The target was a phage integrase N-terminal SAM-like domain-containing protein from Moorellaceae.

Target sequence: MTGIERNLVIQFEKIAKHVRENSFQSRKRYRWIFIQFLKFVAITYRLQNIKNLAEKHVIAYVTKLIDENKAQSTILSHLSVIRFYFTKIGLPEIAPNQEIFTMSKTLTKK

Starting nanobody binder, numbered sequentially along the chain: QVQLVESGGGVVQTGDSLMLSCTVSGHISRSDAIGWFRQTPRKQREFVAAIIGAGALTIYGNSVKGRFTVSRDNAKNMVYLRMNSLKPEDTAVYFCAVGRGYGGSLRDASDYNYWGQGTQVTVSS

Folding the sequences together gives this model.
């Protein structure tokens, strides 16, 4: 793990150790997922301060997961974790996903 | 190579809802973004919303957050913009566009390579 990666992970871990939402096993999985996102941003953008995480980093990470042929459920899972920790860090909210296909069927009663 | 056609525009009253549709034809990638922009007589295109990865990620302009919803029907290759609580300030020509998921914030018109012709939305007082 590079120094830039370690620096972001340490900053995150200081915040994450005080987060007590969810079960212990879920917190372990959530932290692992967010660390994958942090490692990607650290290498790709050479980001040094966790407070500088922004929407463009999330867009790039999602695009990376899509290009790696990750399943939709996996991508949504990672986004869920990213949204959760953005809130805990005090970063701007990332809007929730919606699939109009499901909403359209409900609204139109086909 | 890629063609976009907007529909669903019209004249409505303040507080009304309206749903715009964007039909996308041609080849697009799973990682492409489909965005909505609007343009007023001041000639500056304003970002409204975008959707990436078959609906995995959505983003919104600050002036429409909480009122507008972008969504996608993957089976029909259509993208929708549902506009609730419409205000006179929402009056504009609305465009859909396709861009790449890389290299930008997706909030700038320069992030998008293919554009529709637009549909007029007019919100009366």

Nothing was measured at the bench; every structure and outcome below came from computational prediction.

## Step 1: G53R and A56S

On this prediction, G53R with A56S would weaken binding. In the binder's CDR2, the Gly53 backbone had hydrogen-bonded to target Gln72, and Ala56 had lain loosely against target Ile75, Leu76 and Leu79. The variant could not be placed reliably. A bulky arginine or a hydroxyl beside that nonpolar patch might have been responsible. Neither substitution was kept.

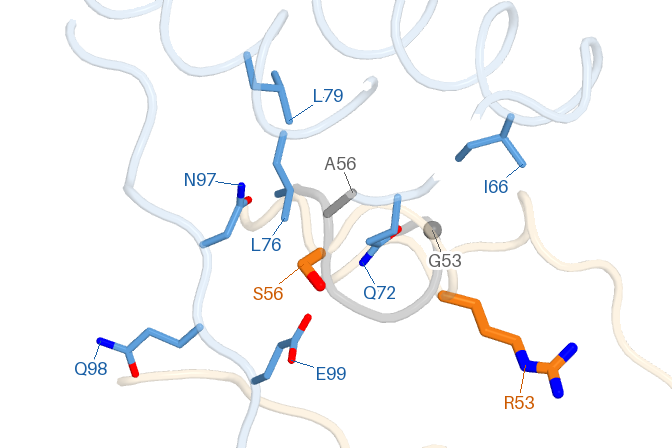
G53R and A56S near target Gln72, Leu76 and Leu79, with old side chains gray, new ones orange and target residues blue. Dashes in these pictures mark polar contacts in a single prediction; the discussion ignores those that don't recur across predictions.

## Step 2: G55V and L57N

Given G55V and L57N, the variant was expected to bind far less well than the parent sequence, the best design so far. Binder Gly55 had only grazed the target, while Leu57 had packed against target Ile59 and Leu79. No dependable pose emerged. Putting a polar amide on those hydrocarbon side chains was a plausible cost, though valine could also have strained the loop.

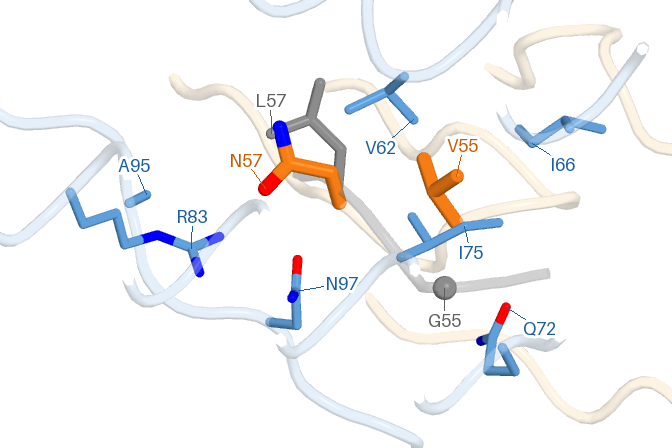
G55V and L57N with target Val62, Gln72 and Ile75.

## Step 3: A56K

Variant A56K behaved in the model as a poorer binder. Its position on the target became uncertain. The small binder Ala56 had sat near target Ile75, Leu76, Leu79 and Arg83, so a long, positive side chain was probably hard to accommodate there.

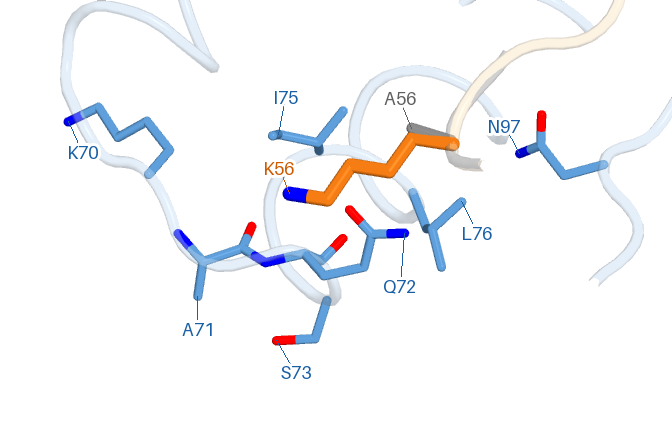
A56K beside target Gln72, Ile75 and Leu76.

## Step 4: R30N and I59N

With R30N and I59N, the binder greatly underperformed the parent sequence in predicted binding. Binder Arg30, in CDR1, had rested on target Ile66 and hydrogen-bonded to the target's Lys70 backbone. Binder Ile59, in CDR2, had packed against target Glu55 and Ile59. Asparagine offers neither arginine's reach nor isoleucine's nonpolar surface, and either loss might explain why no convincing complex formed.

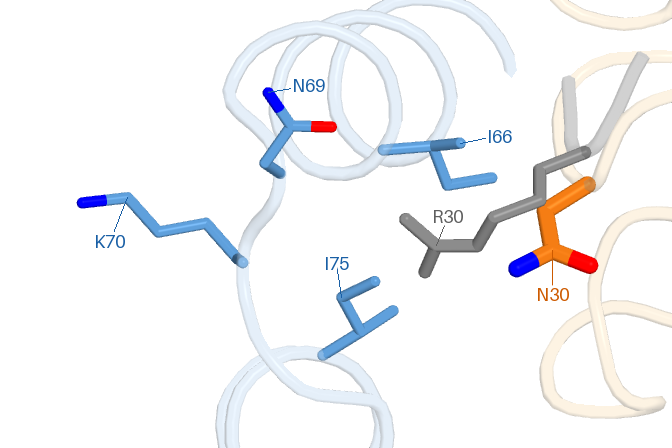
R30N near target Ile66, Asn69 and Lys70.

## Step 5: G55R

Introducing G55R gave an improvement in predicted binding. Where binder Gly55 had hardly reached the target, arginine packed against target Gln72, and the pose shifted. Binder Arg30 gained a hydrogen bond to the target's Asp67 backbone and packing on target Asn69, while binder Leu57 left target Ile59. A long, flexible side chain appeared to suit this polar edge of the site. The variant became the parent sequence.

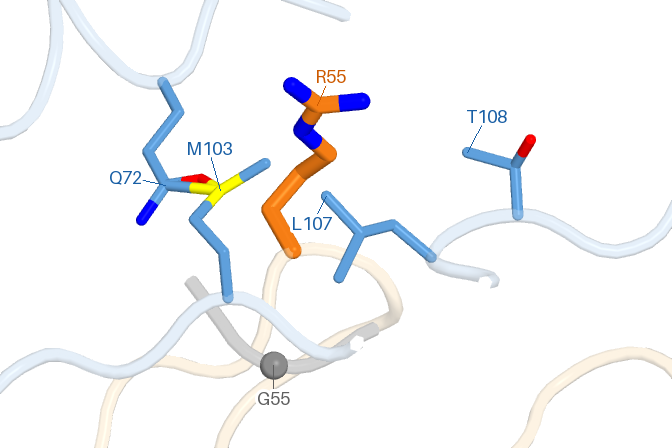
G55R with target Gln72 and Met103.

## Step 6: S31L and R107N

S31L with R107N would make binding much weaker, according to the prediction. Binder Ser31 had hydrogen-bonded to target Asp67, and Arg107 in CDR3 had formed a salt bridge with target Glu55. Leucine has no hydroxyl and asparagine no charge, so two acidic residues stood to lose partners at once. The model found no trustworthy pose.

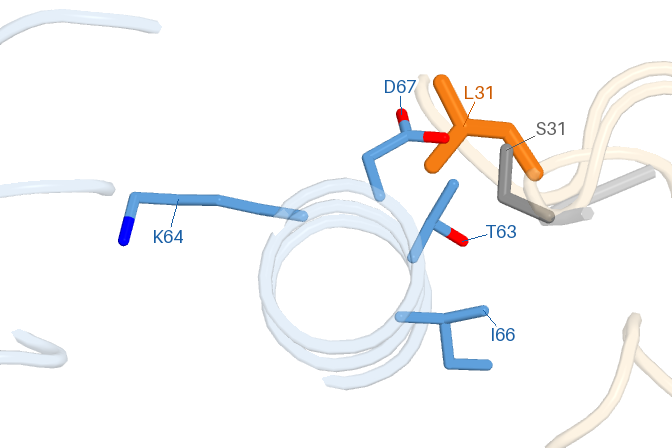
S31L beside target Ile66 and Asp67.

## Step 7: A56F and Y102N

Given A56F and Y102N, binding was expected to fall far short of the parent sequence. In a shifted pose, binder Phe56 packed against target Ile66, Gln72, Ile75 and Leu76, much more than alanine had done. However, binder Tyr102 in CDR3 had covered target Thr63 and Lys64 and hydrogen-bonded to target Asp67, whereas asparagine only skimmed the surface. Binder Arg30 also lost the contacts gained in step 5. The new packing apparently could not offset these losses.

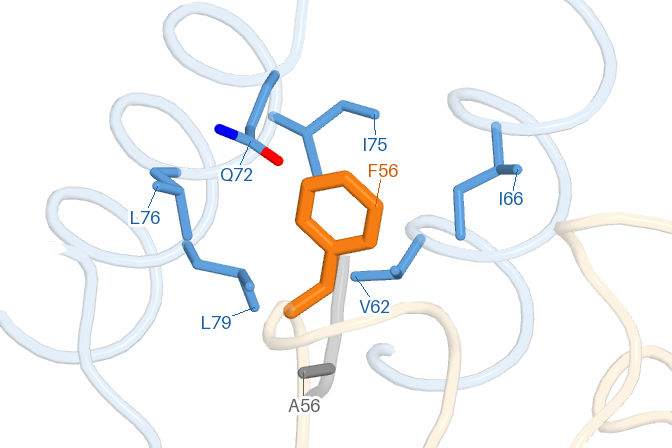
A56F among target Ile66, Gln72, Ile75 and Leu76.

## Step 8: D111N

Variant D111N was modelled as a severely compromised binder. It had no reliable pose, although binder Asp111 had made no steady target contact. The contacts did not explain this; the charge may have helped hold CDR3 in shape.

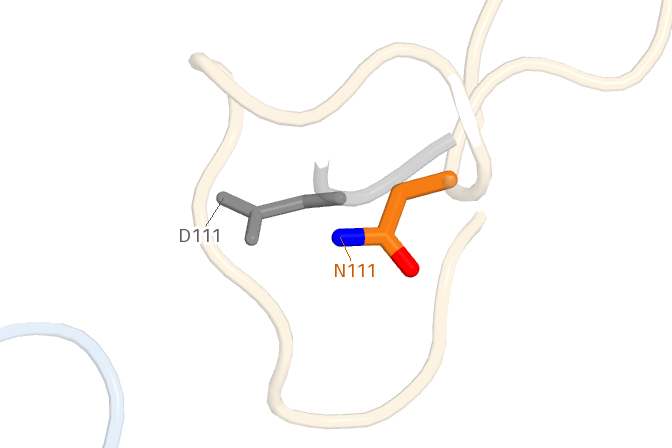
D111N in the binder, with no target residue close enough to draw.

## Step 9: A56G and S105G

Carrying A56G and S105G, the binder outperformed the parent sequence in the prediction. Both positions touched the target only lightly, before and after. The gains came elsewhere in CDR3: binder Tyr102 packed against target Phe40, and the binder's Gly103 backbone hydrogen-bonded to target Tyr45. Binder Ile59 lost its packing on target Ile59. Glycine's flexibility may have let the loops settle better, though the two effects were not separated. Both substitutions were carried forward.

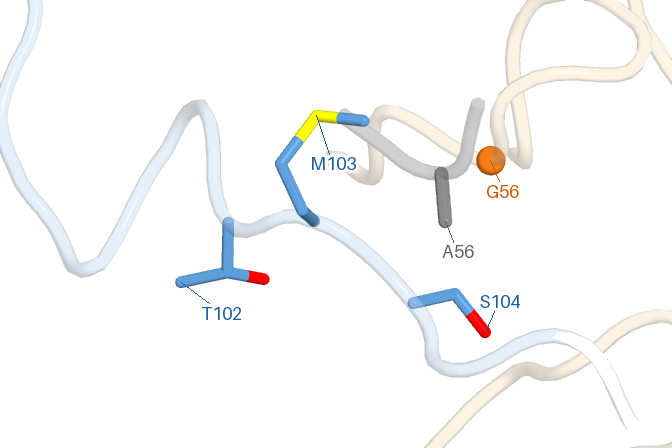
A56G near target Thr102, Met103 and Ser104.

## Step 10: L57I

Introducing L57I brought essentially no shift in predicted binding. Binder Ile57 kept leucine's packing on target Val62 and Leu79 and added target Ile75 and Gln98. The two nonpolar isomers seemed to serve about equally, despite the extra contacts, and leucine stayed.

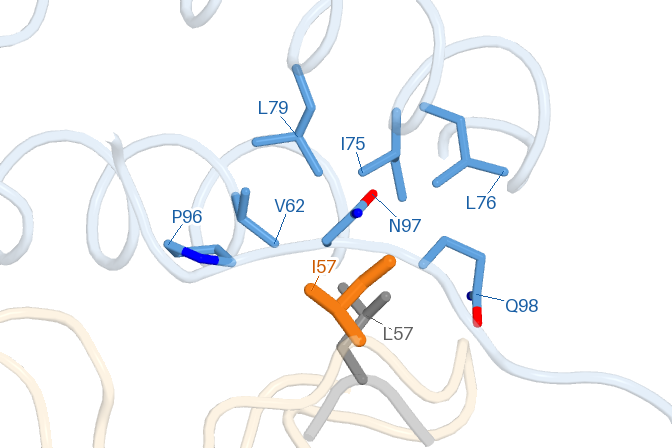
L57I with target Val62, Ile75, Leu79 and Gln98.

## Step 11: A54G and D108E

On this prediction, A54G with D108E would leave binding about the same. Binder Ala54 had merely brushed target Thr106, and glycine made no steady contact. Binder position 108 stayed acidic and off the interface. Such mild, peripheral changes were seemingly tolerated, but neither was retained.

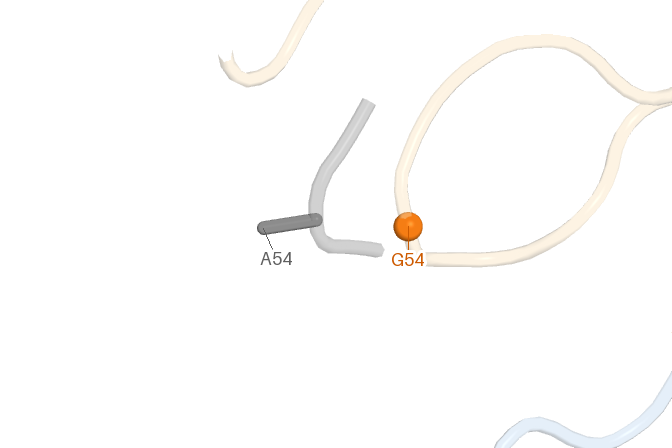
A54G in the binder, with no target residue within drawing range.

## Step 12: S29N and G101M

Given S29N and G101M, the variant was expected to trail the parent sequence by a wide margin. Binder position 29 lost a faint contact with target Asp67. Binder Met101 lay near target Ala60 and Thr63, as glycine had, without packing firmly, and the neighboring Tyr102 lost its hold on target Phe40 and Lys64. A side chain at 101 may have unseated the tyrosine, although that substitution was not tested alone.

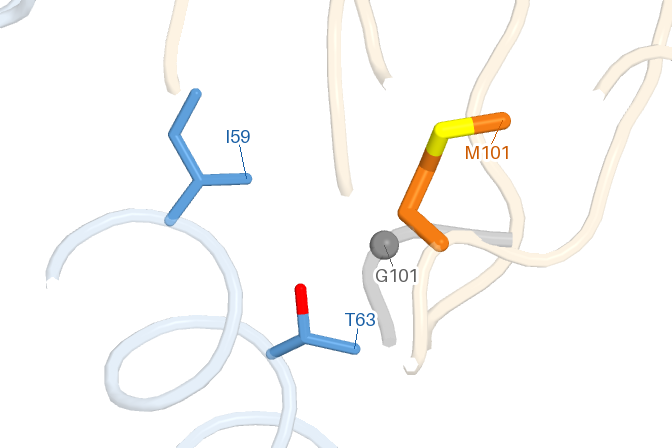
G101M beside target Ile59 and Thr63.

## Step 13: G104A

Variant G104A behaved computationally as a much weaker binder. Binder Gly104 had grazed target Lys56, and alanine added slight contacts with target Tyr45, Ile59 and Ala60. Meanwhile, binder Tyr102 lost its hydrogen bonds to target Asp67 and the target's Lys64 backbone. One methyl group was apparently enough to disturb CDR3, through crowding or by restricting its backbone.

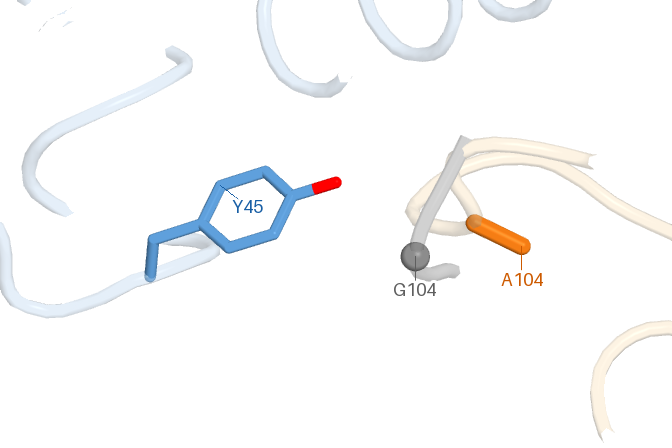
G104A next to target Tyr45.

## Step 14: I52F and G53L

With I52F and G53L, the binder was predicted to outperform the parent sequence. Binder Ile52 had packed on target Ile59; phenylalanine instead spread over target Val62, Thr63, Ile66 and Pro96, a largely nonpolar surface suited to a broad ring. Binder Leu53 made no steady contact. As the pose shifted, binder Arg55 gained packing on target Ile66 and Ile75, and binder Ile51 on target Glu99, while binder Tyr102 left target Phe40. The ring was the more visible contributor, but leucine might have shaped the loop. Both entered the parent sequence.

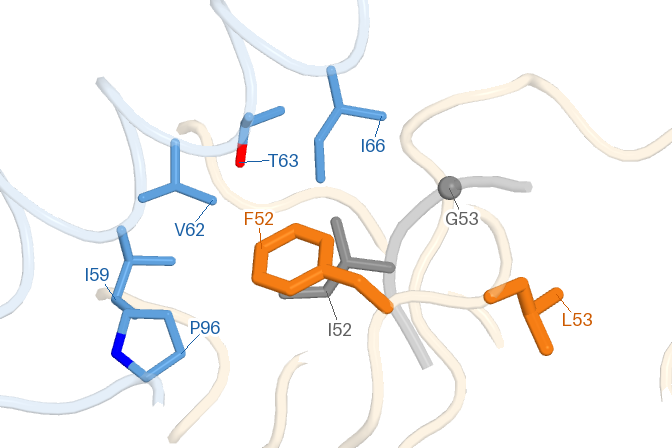
I52F and G53L with target Val62, Thr63, Ile66 and Pro96.

## Step 15: F52H and G101D

Introducing F52H and G101D produced a steep decline in predicted binding. The model could no longer settle on a pose. Histidine put a smaller, polar ring where binder Phe52 had covered nonpolar surface. Aspartate added bulk and charge where binder Gly101 had come close enough to target Ala60 for their backbones to hydrogen-bond. Either could have been damaging.

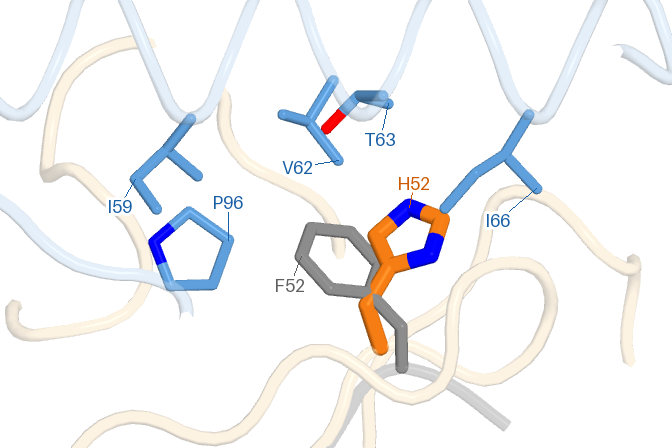
F52H near target Val62, Ile66 and Pro96.

## Step 16: R55E and G105D

R55E with G105D would, as modelled, weaken binding greatly. Binder Glu55 still packed on target Ile66 and Ile75 and hydrogen-bonded to target Gln72, but lacked arginine's hydrogen bonds to target Asn69 and the target's Lys70 backbone. A carboxylate cannot donate to a backbone carbonyl. Binder Asp105 packed against target Lys56, which glycine had only grazed. The pose moved, and binder Arg30 and Ser31 lost contacts, suggesting that the disruption spread to CDR1.

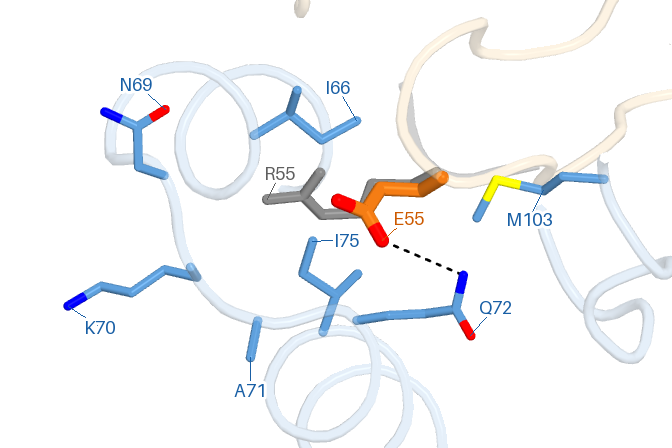
R55E with target Ile66, Asn69, Lys70 and Gln72.

## Step 17: R55F and L57I

Given R55F and L57I, the variant was expected to fall short of the parent sequence. Binder Phe55 preserved the packing on target Ile66, Gln72 and Ile75 but none of arginine's hydrogen bonds. Binder position 57 traded target Pro96 for Ile100, and binder Arg30 lost contact with target Asp67 and Asn69. L57I had been neutral in an earlier pose, so the loss of arginine was the likelier cause.

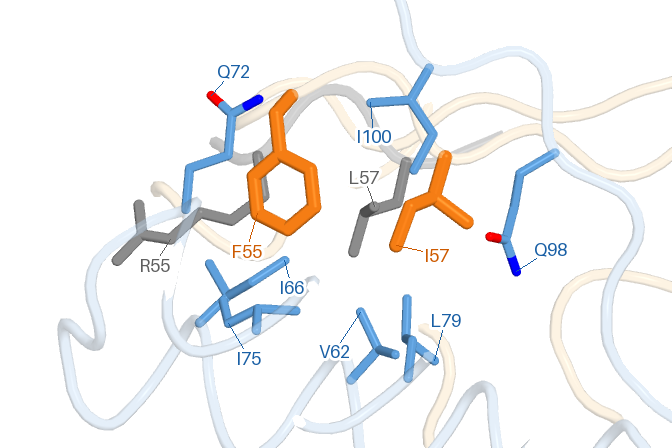
R55F and L57I with target Ile66, Gln72, Ile75 and Ile100.

## Step 18: G56R and Y102E

Variant G56R/Y102E came out of the prediction as a badly compromised binder. No credible pose remained. Binder Gly56 had shared a backbone hydrogen bond with target Glu99, which a large side chain might obstruct. Binder Tyr102 had lain across target Ala60, Thr63 and Lys64 and hydrogen-bonded to target Asp67. Glutamate removed that ring and could have repelled the aspartate.

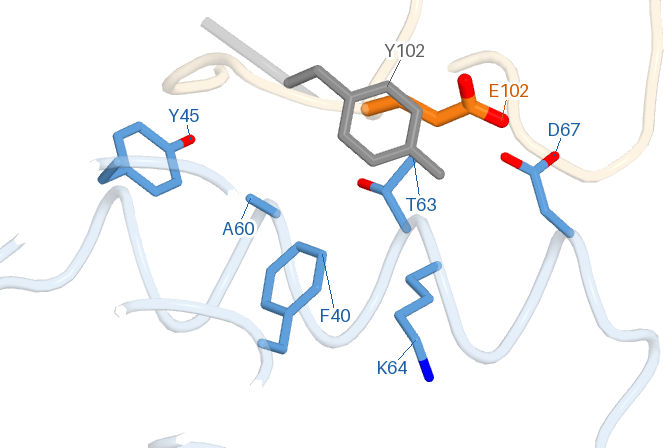
Y102E near target Ala60, Thr63, Lys64 and Asp67.

## The resulting design

The best design came from step 14 and carried I52F, G53L, G55R, A56G and S105G. It was predicted to bind far better than the starting nanobody, with a confidently modelled interface.

Final sequence: QVQLVESGGGVVQTGDSLMLSCTVSGHISRSDAIGWFRQTPRKQREFVAAIFLARGLTIYGNSVKGRFTVSRDNAKNMVYLRMNSLKPEDTAVYFCAVGRGYGGGLRDASDYNYWGQGTQVTVSS

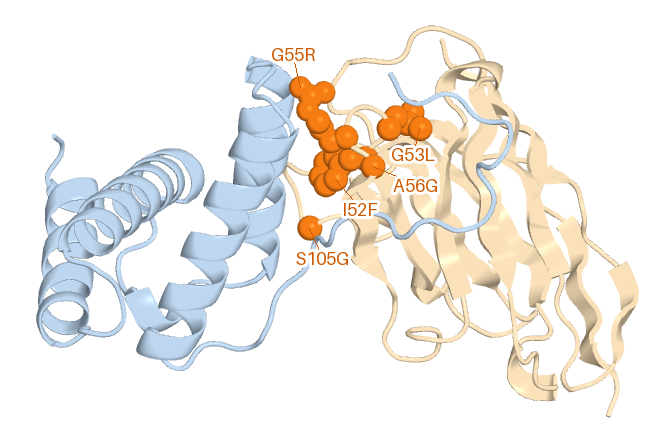
The whole final complex, with the target pale blue, the binder pale orange and side chains that differ from the start as orange spheres.

The predictions favored nonpolar cover for the target's helical face and the nearby Pro96. Binder Phe52 lay over target Val62, Thr63 and Ile66, Leu57 met target Pro96, and binder Ile59 and Leu106 met target Ile59. Variants with polar residues at binder positions 52, 57 or 59 fared badly, though each carried another substitution.

Around that core, the models favored hydrogen-bond donors. Binder Arg55, the only substitution to improve predicted binding alone, both packed and bonded along target residues 66 to 75. Binder Arg30, Ser31, Arg100 and Tyr102 converged on target Asp67, with the tyrosine ring also lying along the helix. Binder Arg107 paired with target Glu55, and framework Arg72 with target Glu99.

The predictions also favored compact, flexible loops, with glycine at binder positions 56, 101, 104 and 105, the evidence being most direct at 104. They argued against large side chains at 56, replacing Tyr102, trading Arg55 for an acidic or purely nonpolar residue, and neutralizing binder Asp111, even though it made no steady contact with the target.